The target was a lipocalin-like domain-containing protein from Bacteroidota.

Target sequence: MIKMITAAAFLLFIASCKNTASVPSIGRDPIQGVWKLVTGTLIEKKDTVVTDYLKGKSFVKIIYDGHFSFLGHDLNHGKDSAAFYSSGGGTYSLTDSSYTEHLIYCNARNWEGNDFRFSYSVNKDTLVLTGIERIDSIGVNRINIEKYTRLRK

Starting minibinder: MDEEEEFLRFLEEEGISGPKPVAFFVLQNARRMSREELREELIDVLDFDDEEDLEFLDRLLDAAYRFLERQES

Predicted starting complex, target first:
């Protein structure tokens, strides 16, 4: 029996990256920046899965002026059972205590159109997002804890 | 020492043991949510339904809000 590793069914997207202008000052809104995911923790019922995104993967989130995007992939070009690709983006709203994403684009198309509310903290070059991801129509109900470090350029 | 490590030590002193990621989630969300809201959400997402789970959750929540009050002063 072959165990399918949950490498989510990935659809290719055609978006070509353009040259990016330098990001404006992050001092006005500390959550803005380019963030590299270090660890992700998912808790679903009583099962906890911790993923080290610095091993065999690369995942970045870009947060800028009411918009966000993320891109993640394995570092072996999708050539083995650990293949992984994740992409999406949309808009966000921010309060003193919450960061809410309105997901417009996602490689998992049935996630599109949902809002995800997170508590956040920014401490210099560390961003932590914590929240509950819930999509009743497809049975998603889980705690998501994401720890990022700021990418410097 | 960072806040997470301080909180985990605070829980140890209070005799509260349980999954560290749940404790961390509580710590990070108690600033944004009331105790009642956070309790309701955690019961739902974690599927807590027996006395032992609910006792742990209540002890954890009480400790988290006490810990945060100390940090504010």
């Amino acid at each position: 029996m072959i165990k399918m590793i949950t490498a989510a069914a990935f659809l290719l997207f055609i978006a070509s990256c353009k040259n990016t202008a330098s990001v404006p000052s992050i001092g006005r809104d500390p959550i803005q920046g380019v963030w590299k995911l270090v660890t992700g923790t998912l808790i679903e019922k009583k099962d906890t899965v911790v993923t080290d995104y610095l091993k065999g993967k690369s995942f970045v989130k870009i947060i800028y002026d009411g918009h966000f995007s993320f891109l993640g992939h394995d570092l072996n070009h999708g050539k083995d059972s650990a293949a992984f690709y994740s992409s999406g983006g949309g808009t966000y709203s921010l309060t003193d205590s919450s960061y809410t994403e309105h997901l417009i684009y996602c490689n998992a198309r049935n996630w599109e159109g949902n809002d995800f509310r997170f508590s956040y903290s920014v401490n210099k070059d560390t961003l932590v997002l914590t929240g509950i991801e819930r999509i009743d129509s497809i049975g998603v109900n889980r705690i998501n804890i994401e720890k990022y470090t700021r990418l410097r350029k | 020492m960072d806040e997470e490590e301080e909180f985990l030590r605070f829980l140890e002193e209070e005799g509260i043991s349980g999954p560290k990621p749940v404790a961390f989630f509580v710590l990070q969300n108690a600033r944004r949510m009331s105790r009642e809201e956070l309790r309701e959400e955690l019961i739902d997402v974690l599927d807590f339904d027996d006395e032992e789970d609910l006792e742990f959750l209540d002890r954890l929540l009480d400790a988290a809000y006490r810990f945060l009050e100390r940090q504010e002063s």

All structures and outcomes described here were computed predictions, not measurements.

The first mutant, F24I+F25W, changed two neighbors on binder helix 2: F24 lay against target V128, T130, I145 and K147, and F25 against target T130, G131, I132 and I143. It was predicted to bind far more weakly than the start. No reliable complex emerged, suggesting that this largely nonpolar strand surface was sensitive to side-chain shape.

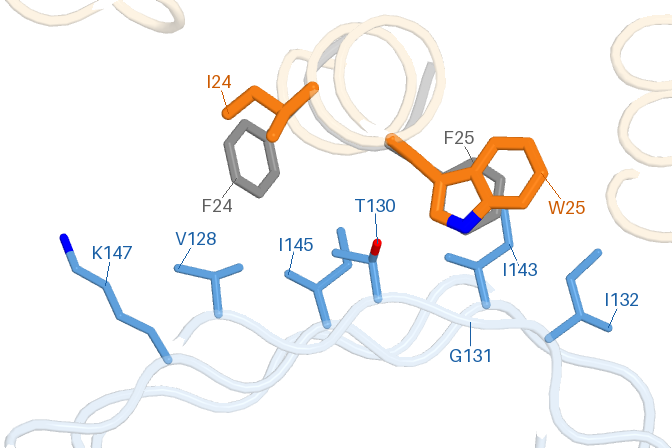
F24I+F25W beside target V128, T130, I132, I143 and I145, with old side chains gray, new ones orange and target residues blue. Throughout, dashed lines are the polar contacts of just the one model drawn; some don't hold up in repeat predictions, and the text doesn't count them.

F25Y+L42I added a hydroxyl to the F25 ring and replaced L42, which grazed target I143. Predicted binding weakened. Y25 kept most of the ring's contacts but lost target I132, and helix 3 lost polar links to target R134, N141 and K45, perhaps because accommodating the hydroxyl shifted the binder.

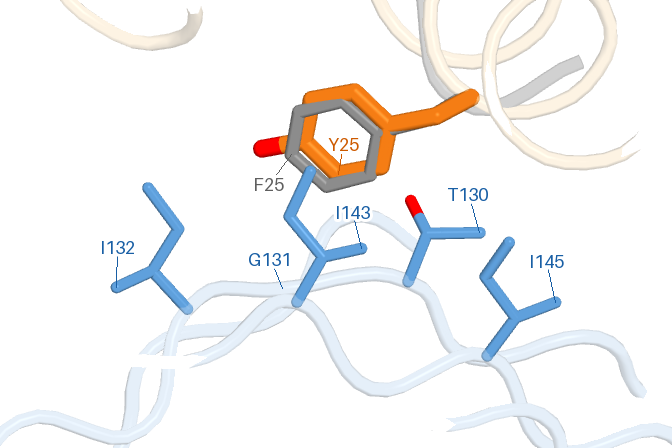
F25Y with target T130, G131, I132 and I143.

F25I+D53E replaced the same ring and lengthened D53, the salt-bridge partner of target K46. This mutant was predicted to bind much more weakly. It could not be placed with confidence; since D53E preserved the charge, losing the ring was the likelier cause.

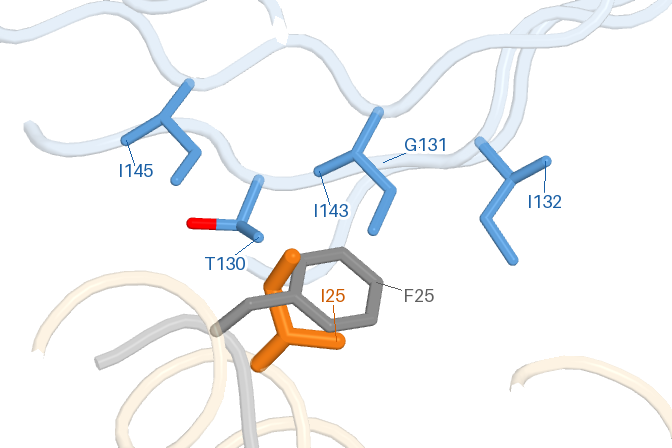
F25I with target T130, G131, I132 and I143.

In P21S+D53L, the swaps removed a proline resting on target T41 and I43, and the acid paired with target K46. Modelled binding was weaker. S21 only skimmed the surface, L53 touched K46 without a salt bridge, and binder F48 lost that lysine. Either swap could have been responsible.

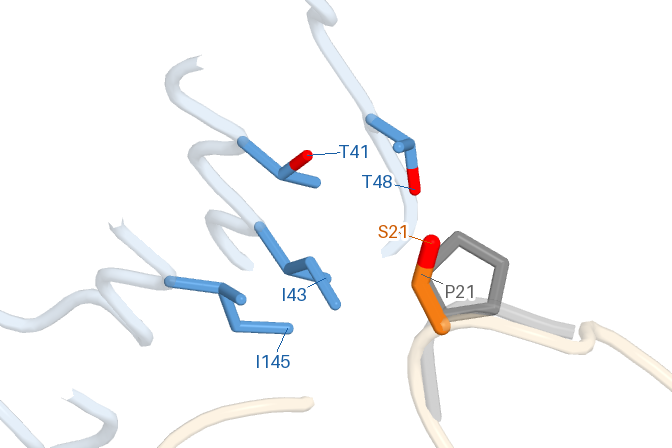
P21S near target T41, I43, T48 and I145.

F25V+F48M exchanged the ring over target G131 and I132, along with the loop phenylalanine against target K46. The pair was predicted to bind far more weakly. No dependable binding arrangement was found, plausibly because valine could not cover the patch that F25 had filled.

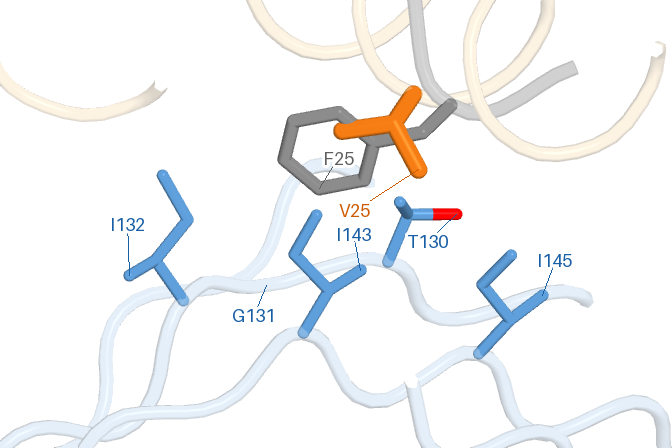
F25V with target T130, G131, I132 and I143.

P21I+E41D altered the proline beside target T41 and I43 and shortened E41, which touched target I132 and paired with R134. The prediction was weaker binding. I21 met target I43 and I145, while D41 kept I132 but lost the salt bridge, probably for lack of reach. Binder F24 also slipped off target K147.

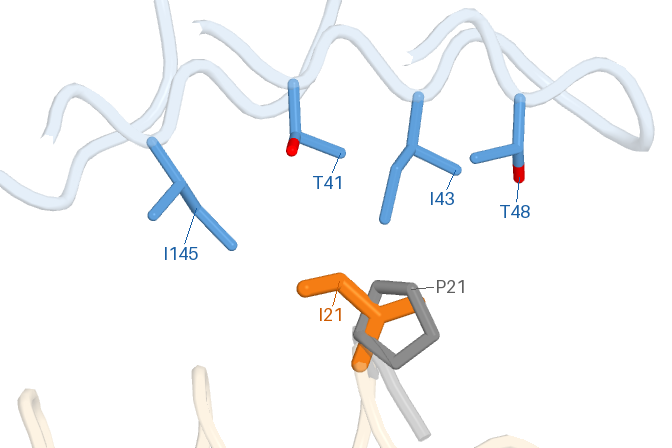
P21I near target T41, I43, T48 and I145.

R32G+D53E lengthened the acid facing target K46 and removed an arginine that touched target S97, hydrogen-bonded to S119 and sat near R117. It was predicted to bind more tightly and became the current lead. G32 made no lasting contact, E53 kept the salt bridge, and binder D47 gained a backbone hydrogen bond to K46. Relief of repulsion from target R117 was a plausible reason, although neither swap was tested alone.

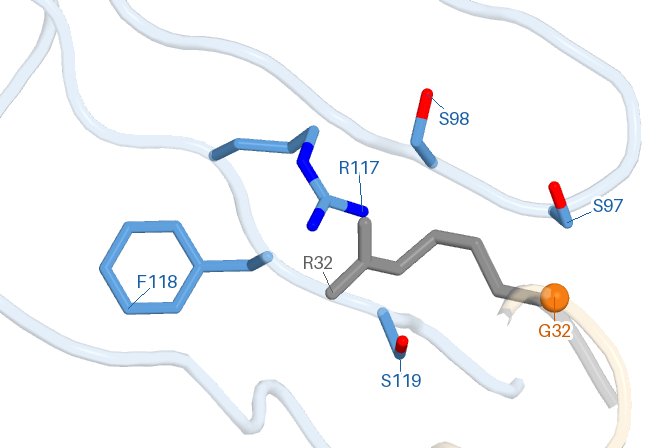
R32G near target S97, R117 and S119.

Built on that lead, F25Q+L42I changed the ring over target G131 and I132 and the leucine at the edge of target I143. Predicted binding was far weaker. The complex was too uncertain to assign contacts, but a polar, flexible glutamine would be a poor substitute for a ring among isoleucines.

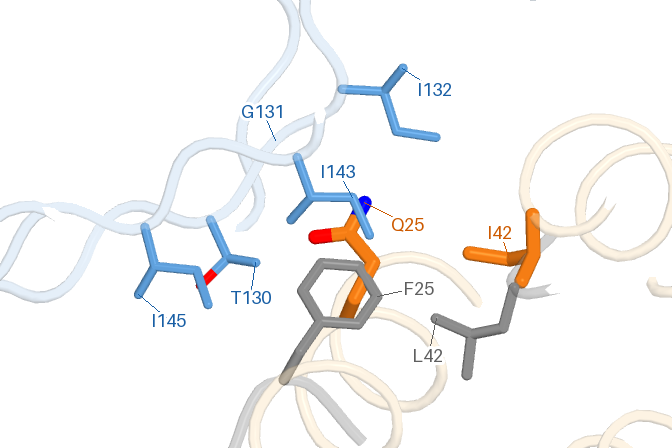
F25Q+L42I with target T130, G131, I132 and I143.

Q28M+N29Q changed Q28, which leaned on target T130, and N29, which hydrogen-bonded to target S119 and T130. The mutant was predicted to bind more tightly, so both swaps joined the current lead. M28 reached target Y120 as well as T130, and Q29 kept the hydrogen bonds while adding one to the T130 backbone. Binder F25 also gained target I145. Wider nonpolar coverage and a longer polar reach may both have helped.

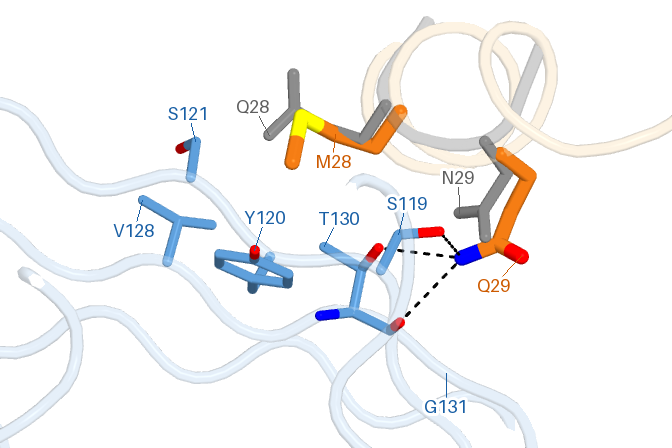
Q28M+N29Q with target S119, Y120, V128 and T130.

D2T+R9L involved two binder residues with no persistent target contact. Predicted binding was essentially unchanged, and the swaps were not kept. Neither new residue engaged the target.

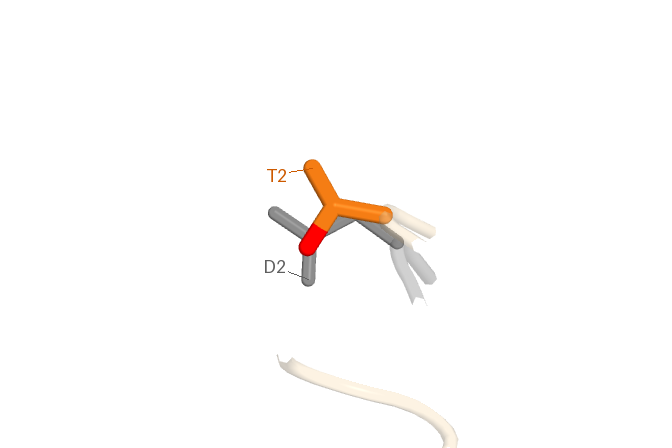
D2T, with no target residue close enough to draw.

F24R+E53K put positive charges in place of the ring on target V128, I145 and K147 and the acid paired with target K46. It was predicted to bind far more weakly than the current lead. R24 only brushed V128 and I145, K53 made no stable contact, and binder E4 lost its salt bridge to K147. Repulsion from the two target lysines probably compounded the lost packing.

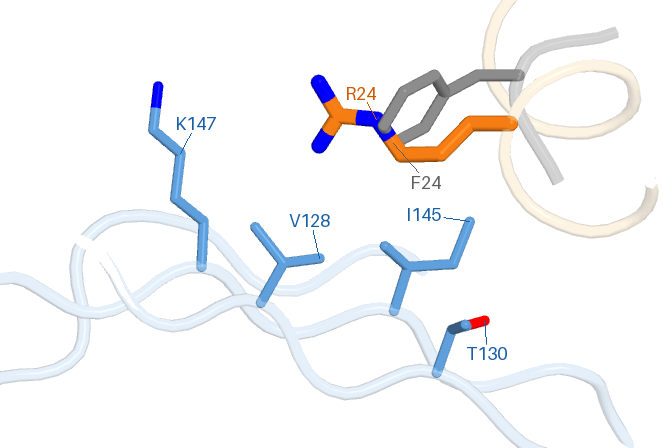
F24R with target V128, T130, I145 and K147.

P21S+F24L replaced that ring again, together with the proline, by then only lightly touching the patch around target T41. Binding was predicted to weaken. S21 remained marginal, while L24 lost target V128 and scarcely reached I145 and K147, suggesting that leucine was too small to span them.

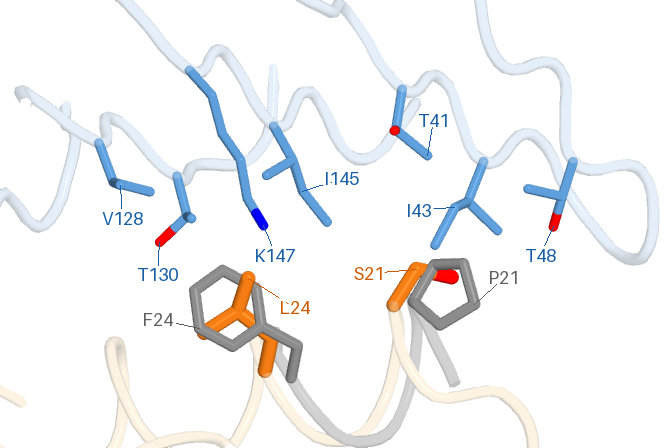
P21S+F24L near target T41, I43, V128, I145 and K147.

F24L+E53G combined the same ring swap with removal of the acid facing target K46. This time the predicted weakening was large. L24 again made only glancing contacts, and G53 had no lasting ones. The steeper drop than with P21S+F24L hinted that the salt bridge mattered, though glycine might also have destabilized helix 4.

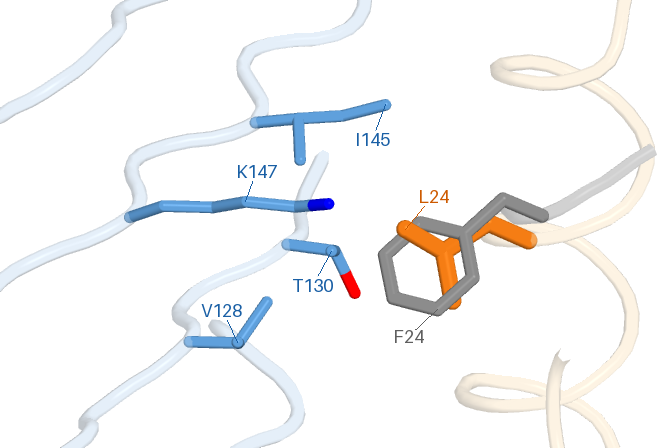
F24L with target V128, T130, I145 and K147.

F24Y+E53Q added a hydroxyl to the ring on target V128, I145 and K147 and neutralized the partner of target K46. It was predicted to bind more weakly. Y24 held V128 and I145 but not K147, Q53 merely grazed K46, and binder F48 lost that lysine. Keeping an aromatic ring may have limited the damage.

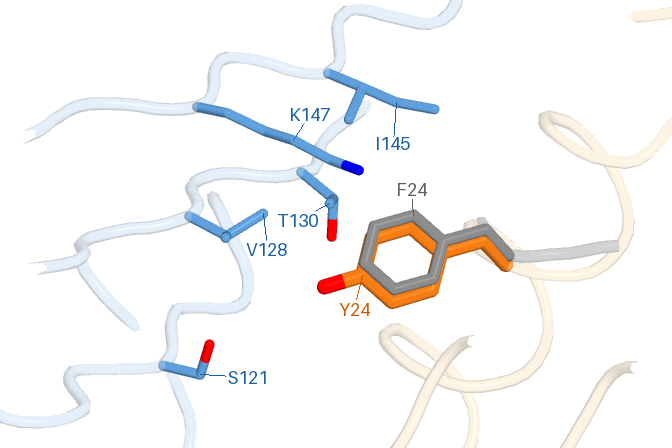
F24Y with target S121, V128, I145 and K147.

D2T+L42S changed D2, which had no regular target partner, and L42, in slight contact with target I143. Tighter binding was predicted, and this became the current lead. The contacts did not explain the gain: neither new residue engaged the target, binder F25 lost target T130 and I145, and binder Q29 lost its bond to the T130 backbone. The neutral result of D2T+R9L pointed tentatively to L42S.

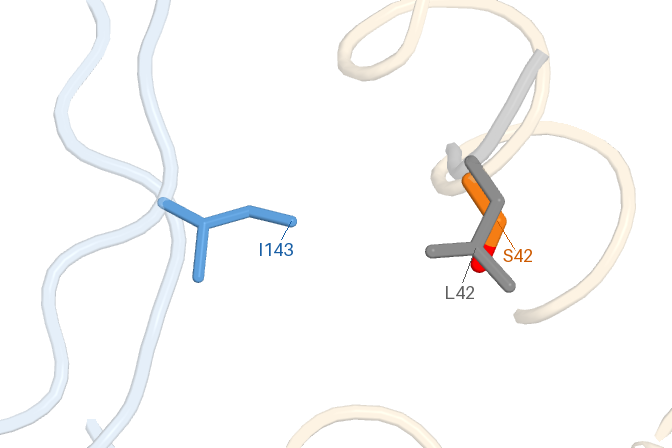
L42S beside target I143.

K20P+F67L altered positions in binder helices 2 and 4 that had no sustained target contact. The mutant was predicted to bind more weakly. Both stayed off the interface, but binder F25 traded target G131 for T130, and binder M28 lost target V128. Proline may have disturbed helix 2, or leucine the binder's own packing.

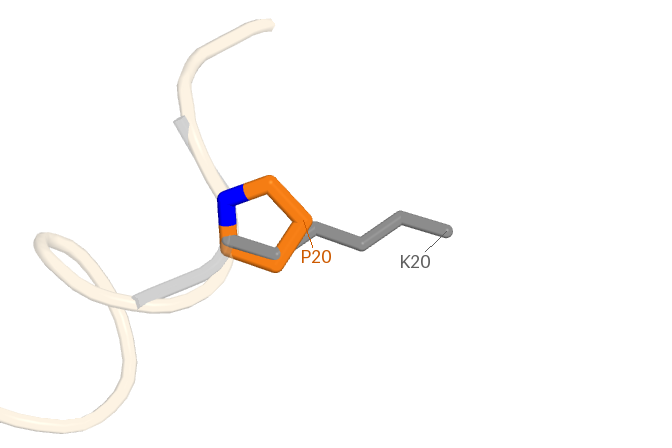
K20P, with no target residue close enough to draw.

The best design overall carried D2T+Q28M+N29Q+R32G+L42S+D53E. It had a confidently modelled interface and was predicted to bind far more tightly than the start.

Final sequence: MTEEEEFLRFLEEEGISGPKPVAFFVLMQARGMSREELREESIDVLDFDDEEELEFLDRLLDAAYRFLERQES

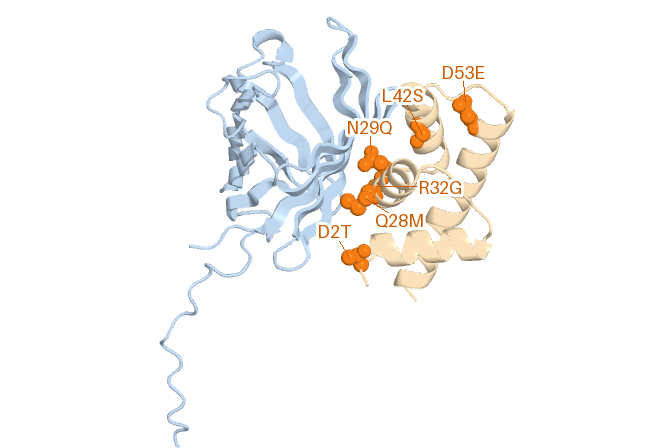
The final complex, with the target pale blue, the binder pale orange and side chains that differ from the start as orange spheres.

The predictions favored phenylalanines at binder positions 24 and 25, the first over target V128, I145 and K147 and the second over target G131, I132 and I143. Every mutant replacing either fared worse, even with another aromatic, although each carried a second swap. Beside them, the preferred pair was a long nonpolar M28, reaching target Y120 and T130, and a hydrogen-bonding Q29 at target S119. Binder V45 and L46, never varied, added nonpolar cover around target I143.

At the rim, the favored design set acids against the target's basic residues: binder E53 with K46, and the unvaried E4 with K147 and D44 with R134. It also kept P21 and had small residues at binder positions 32 and 42. The predictions argued against positive charge near target K46, R117 or K147, against removing the acid at binder position 53, and above all against smaller or polar replacements for the two phenylalanines.